The surface this binder covers on 5-hydroxyisourate hydrolase is a patch of beta strands and the loop beside them. It offers exposed backbone, a cluster of hydrophobic side chains and several acidic residues.

The target sequence: MADTQPGSGRLTTHVLDTARGVPARDLELVLHRLEGDRRELAGEGRTNHDGRCDAPLLDGAAFRHGTYEITFFCGPYFDAQGVAPAQPKFLDDVVIRFGISEDRHYHVPLLLSPFGYSTYRGS

The starting binder, a nanobody: QLQLVESGGGLVQAGGSLRLSCTASGRLFSAGWFRQGPGKEREFVASITGTEETTYYADSVKGRFTISRDNAKNTLYLQMNSLKSEDTAVYYCAKPKGGNVNRPYTSPDDYGVWGKGTRVTVSS

Folding the sequences together gives this model.
Amino acid sequence: MADTQPGSGRLTTHVLDTARGVPARDLELVLHRLEGDRRELAGEGRTNHDGRCDAPLLDGAAFRHGTYEITFFCGPYFDAQGVAPAQPKFLDDVVIRFGISEDRHYHVPLLLSPFGYSTYRGS
Amino acid sequence: QLQLVESGGGLVQAGGSLRLSCTASGRLFSAGWFRQGPGKEREFVASITGTEETTYYADSVKGRFTISRDNAKNTLYLQMNSLKSEDTAVYYCAKPKGGNVNRPYTSPDDYGVWGKGTRVTVSS
Repeated sequence: MADTQPGSGRLTTHVLDTARGVPARDLELVLHRLEGDRRELAGEGRTNHDGRCDAPLLDGAAFRHGTYEITFFCGPYFDAQGVAPAQPKFLDDVVIRFGISEDRHYHVPLLLSPFGYSTYRGS
Repeated sequence: QLQLVESGGGLVQAGGSLRLSCTASGRLFSAGWFRQGPGKEREFVASITGTEETTYYADSVKGRFTISRDNAKNTLYLQMNSLKSEDTAVYYCAKPKGGNVNRPYTSPDDYGVWGKGTRVTVSS
């Protein structure tokens, strides 16, 4: 069960390279909060050797309900792997928009290949 | 891997000005400047966070130094005015390990990527 106590919410992600069957390391990503007409940078990260960020994208007082987008910069990742050289790439920036409506842990991973991706709310 | 290269250091007379640059091999978003004087620990100078470019400064440099960023060039700047002898140090640019961006990133432990440094010497 995800953590649901007040002030204990956090946002994490995990990037898996499903074409290669390994974590996607050294993949840059950013988090924006959408507030009316504004897109506010709320978090940033670069995946480690396990495909995870070393710190949550949101935690503590920064954790707030609202609408968010994570942008995964997959193009440079693919270039570093020597795959998907076509320009423009089929998948370059992958954007996932989602909502946070409870004070709990949200895990929003990316399953990534050059021609497809999936996300879900993990636990 | 992200690489950071500082430039613009040198010898300057007290009261003078100097502008440091830090060129990154990728996106910076949040970034900061630290400095290390002789026999001292690395200390926070300034940081810039978010797309709104919220800035934070050590008390010792407020009003004299200005941090800025040019996202098109992946370059971080530190404009240093009214320099004093105590500003003599090696200046480092750095990229945070990540996480939420609503904090000043004042600890070296908040940073995961560091440049090689550029030396600033302020003569009296």

Every structure and binding outcome here comes from computation, and none has been measured. Numbering runs sequentially along each chain, with no antibody scheme.

At the start, the binder's G99 and V101 form backbone-to-backbone hydrogen bonds with target E44 and A42, respectively. E44 also meets binder S30 and K95, while binder R27 and F29 lie against target F73. Each candidate is built on the running best, initially this design, and compared with it.

The first candidate is G99R, replacing the glycine that pairs with the backbone of target E44. The predicted verdict is greatly reduced binding. No reliable complex emerges, perhaps because arginine needs more room or cannot easily adopt glycine's backbone shape.

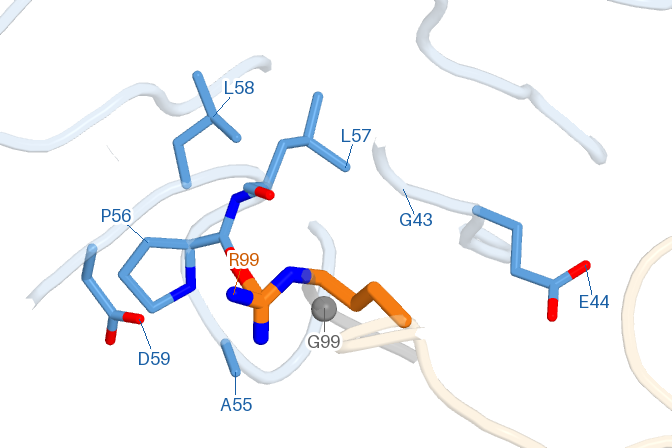
G99R near target E44 and A55 through D59, with the old side chain in gray, the new one in orange and target residues in blue. Here and below, any dashes link polar atoms that lie close in one sampled model; the description keeps to bonds found in a majority of the models.

Next comes S30T/G50K/E52D/N100D. In the binder, S30 hydrogen bonds to target E44, G50 grazes target L41, E52 forms a salt bridge with target R38, and N100 bonds to target D59 and rests on A62. The predicted outcome is a loss of affinity. The binder's placement is uncertain. Aspartate might repel target D59, but no single substitution can be blamed.

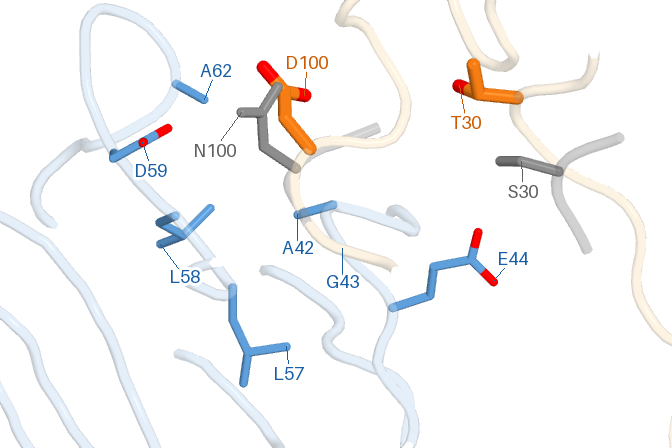
N100D and S30T, with target E44, D59 and A62.

G98K/G99A replaces neighboring glycines, the first brushing target E44 and A55, the second bonded to the E44 backbone. Modeling suggests that the pair loosens binding. There is no dependable structure to inspect, though the loop may need the compactness or flexibility of glycine.

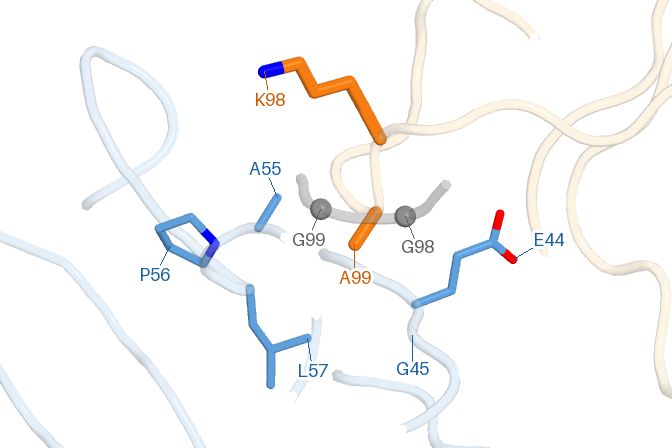
G98K and G99A beside target E44, G45 and A55 through L57.

S30R changes only the serine that holds target E44 through both backbone and side chain. The computed verdict is reduced binding. Arginine looks like a natural partner for glutamate, but no convincing arrangement results, so the contacts offer no explanation.

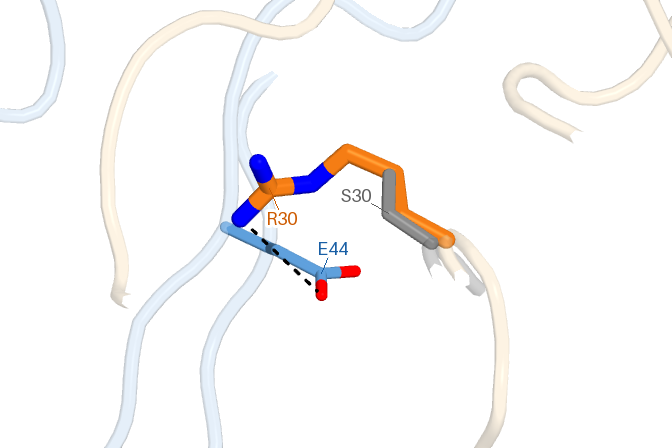
S30R and target E44.

F29L/T51D alters two residues resting on target L41, with the phenylalanine also reaching target V30 and F73. The predicted outcome is a gain of affinity, and this becomes the running best. Binder L29 sits against target L41 and E44, while D51 has no lasting contact. Binder R27 gains a salt bridge and a backbone hydrogen bond to target E28, and binder L2 meets target R46, although the bonds to target R38 and D59 disappear. The smaller leucine may let its loop settle differently, but the two substitutions share the credit.

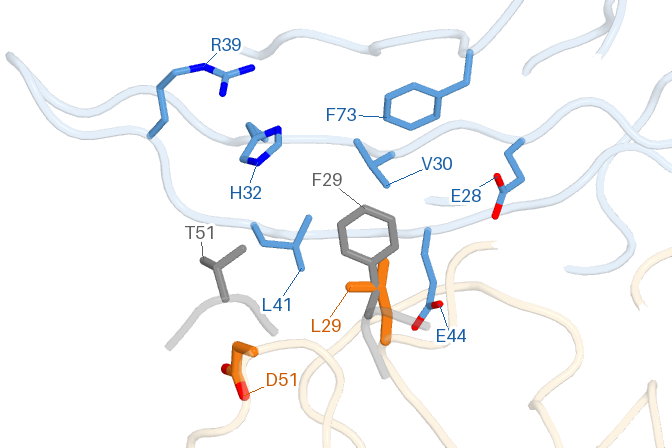
F29L and T51D among target E28, V30, L41, E44 and F73.

On that background comes S30R/N100P/N102D/P108E. Binder S30 bonds to target E44 and N100 leans on target A62, while the other two have no regular partner. The modeled complex suggests that binding is essentially unchanged, so the candidate is set aside. R30 keeps the backbone bond and forms a salt bridge with E44, P100 touches target L57 and A62, and binder R103 engages target D59. Binder V101 loses its contact with E44. Gains and costs may be canceling.

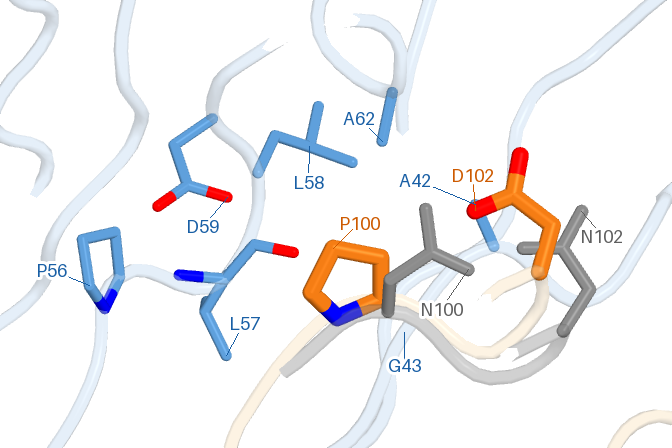
N100P and N102D near target P56 through D59 and A62.

L29W/G99F puts aromatic rings in place of the leucine on target L41 and E44 and the glycine paired with E44. The predicted verdict is sharply reduced binding. The binder finds no clear position, and crowding at either site is a plausible cause.

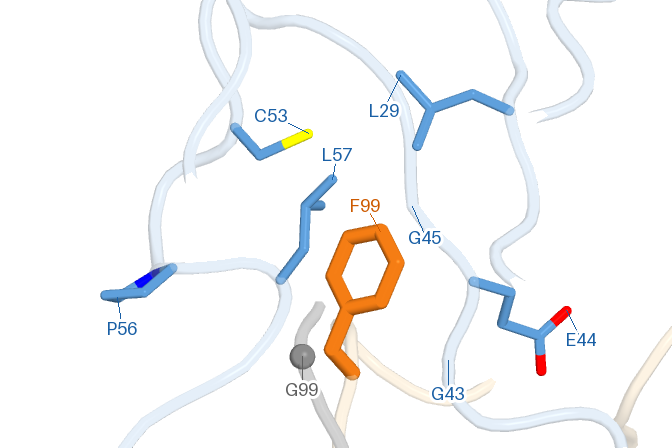
G99F, with target G43 through G45, C53, P56 and L57.

G99Q trades the same glycine, bonded to target E44, for a flexible, neutral side chain. The expected outcome is a large loss of affinity. Again the complex is poorly defined. Since glutamine is uncharged, charge alone is unlikely to explain the trouble at this position.

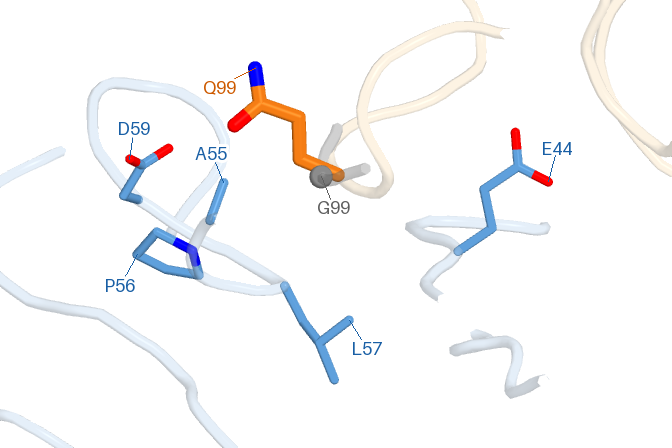
G99Q beside target E44, A55, P56, L57 and D59.

L28Y/G98N/G99R/N100S reaches across two binder loops. L28 and G98 skim target E44, G98 also skims target A55, G99 pairs with E44, and N100 rests on target A62. The modeled complex suggests looser binding than the running best. The binder shifts, with R99 retaining the backbone bond, N98 bonding to the backbone of target R46, and S100 to target L57 and D59. Meanwhile, binder R27 gives up its bonds to target E28, and binder L29 leaves E44. Arginine can therefore fit at position 99 in this company, though possibly at the price of displacing other contacts.

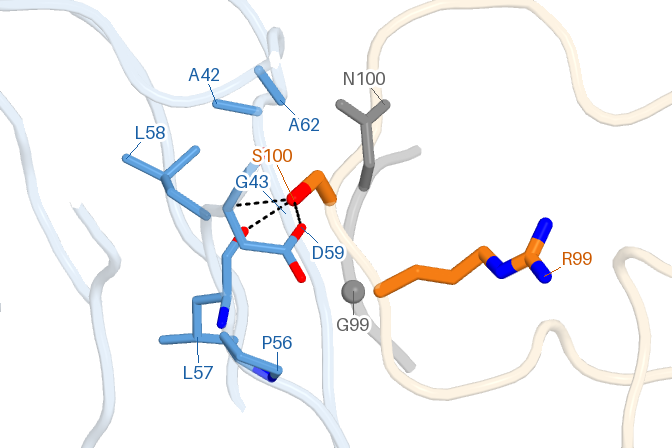
N100S and G99R, with target A42, G43, L57, D59 and A62.

G99W places the largest side chain at the position paired with target E44. The computed verdict is much weaker binding. No trustworthy placement is found, consistent with limited room between the target's strand and loop.

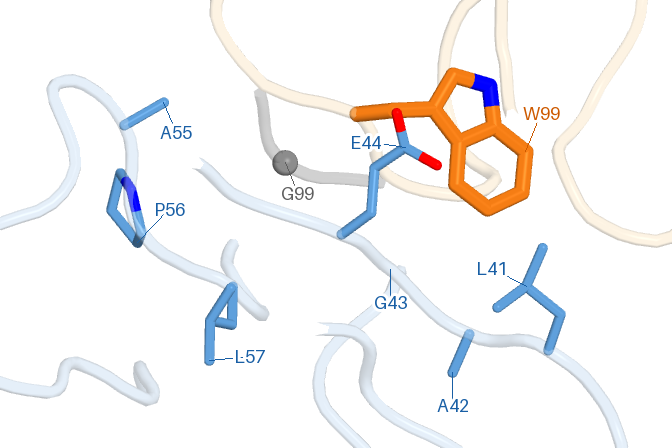
G99W near target L41 through E44 and A55 through L57.

L28W/L29F enlarges a leucine that only grazes target E44 and restores phenylalanine where its neighbor contacts target L41 and E44. The predicted outcome is no appreciable change in affinity, and the running best stands. W28 remains marginal, while F29 keeps both partners, regains target V30 and adds a backbone bond to E44. Position 29 appears to accept either hydrophobic residue, which cautions against crediting leucine alone for the earlier gain.

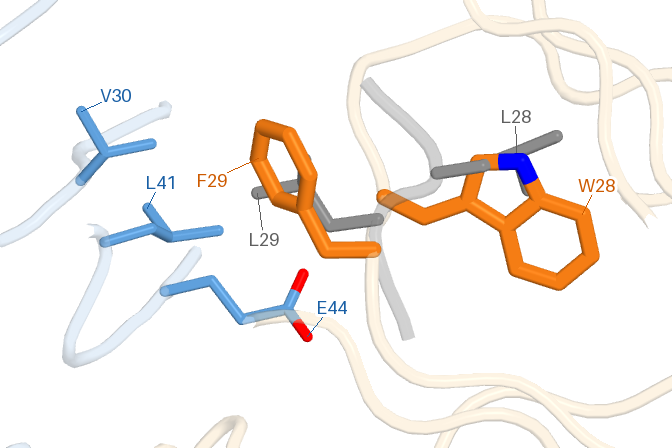
L28W and L29F, with target V30, L41 and E44.

N100P now appears alone, replacing the asparagine lying against target A62. The modeled complex suggests that it tightens binding greatly, and it joins F29L/T51D in the running best. Proline keeps the A62 contact, and binder R103 gains a salt bridge to target D59 and a hydrogen bond to its backbone. Binder R27 loses its backbone bond to target E28. Proline restricts backbone rotation, so it may hold the loop in a shape that presents R103 to the acid. Its three companions in the earlier combination apparently offset this benefit.

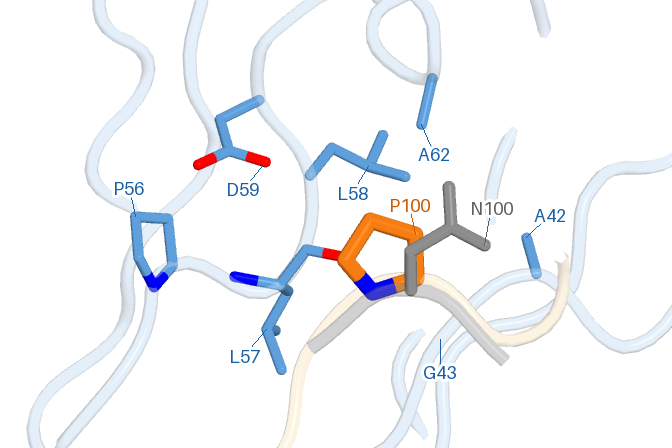
N100P beside target A42, G43, P56 through D59 and A62.

R27K/S30Y changes the arginine that lies on target F73 and forms a salt bridge with target E28, along with the serine bonded to target E44. The predicted verdict is reduced binding. Lysine hardly reaches either partner. Tyrosine rests on target G43 and E44 and keeps the backbone bond, but the side-chain hydrogen bond is gone, and binder V101 loses contact with target L41 and G43. Lysine may miss arginine's broad, flat tip, and tyrosine may crowd the valine.

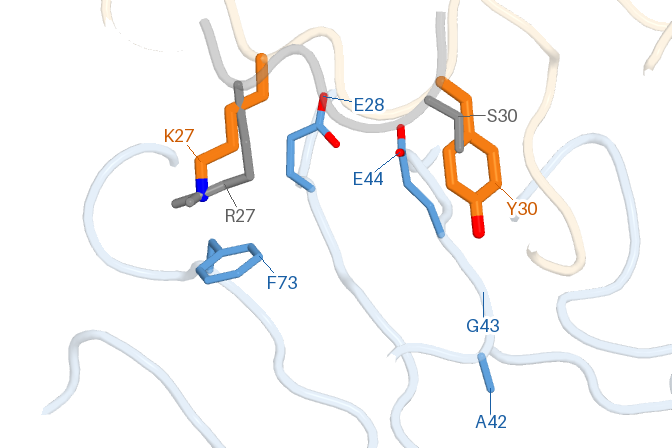
R27K and S30Y, with target E28, G43, E44 and F73.

P100L/V101L replaces the proline on target A62 and the valine that lies along target L41 through G43, backbone-bonded to A42. The expected outcome is a severe loss of affinity. The model cannot place the binder with confidence. Losing proline's rigidity, valine's preference for an extended backbone, or both could be responsible.

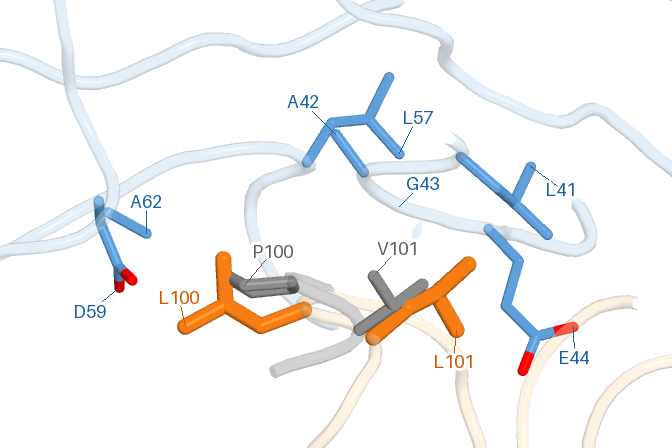
P100L and V101L near target L41 through E44, L57, D59 and A62.

T54S/N102D/P104E/P108E changes four binder residues with no persistent target contact. The modeled complex suggests tighter binding, making this the running best. The new residues also lack steady partners, but binder P100 now reaches target L58. A subtle adjustment of the loop is possible, though the contacts do little to explain the gain or assign it to one substitution.

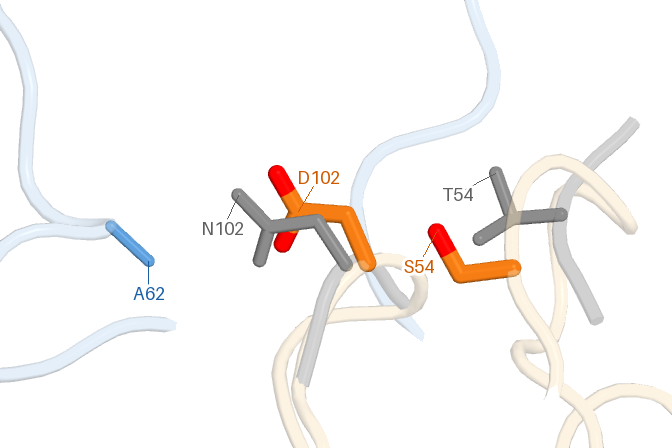
N102D and T54S, with target A62.

The best design overall carries F29L/T51D/T54S/N100P/N102D/P104E/P108E. It is predicted to bind far better than the starting nanobody, with a confidently modeled interface.

Its sequence: QLQLVESGGGLVQAGGSLRLSCTASGRLLSAGWFRQGPGKEREFVASITGDEESTYYADSVKGRFTISRDNAKNTLYLQMNSLKSEDTAVYYCAKPKGGPVDREYTSEDDYGVWGKGTRVTVSS

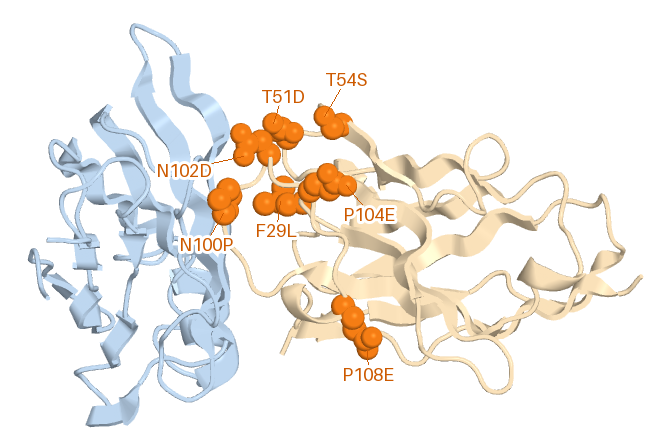
The whole final complex, with the target in pale blue, the binder in pale orange and side chains that differ from the start as orange spheres.

The predictions favor a binder that pairs its backbone with the target strand at A42 and E44, using glycine at binder position 99, proline at 100 and valine at 101. Proline has the clearest individual benefit, and in the final model it rests on target L58 and A62 while binder R103 engages target D59. The case for valine is less direct, since it is never changed alone.

Around that core, the favored design meets the target's acids with well-placed partners: a small hydrogen-bonding serine at binder position 30 and lysine at 95 for target E44, and arginine at 27 for target E28 and F73. Binder position 29 suits leucine or phenylalanine against target L41, and the added acidic residues sit where they make no steady contact.

Above all, the predictions argue against replacing binder G99, since every candidate that does so fares worse. They also discourage bulky residues at position 30 and leucines at 100 and 101 together. On this surface, loop shape appears to matter more than adding large side chains.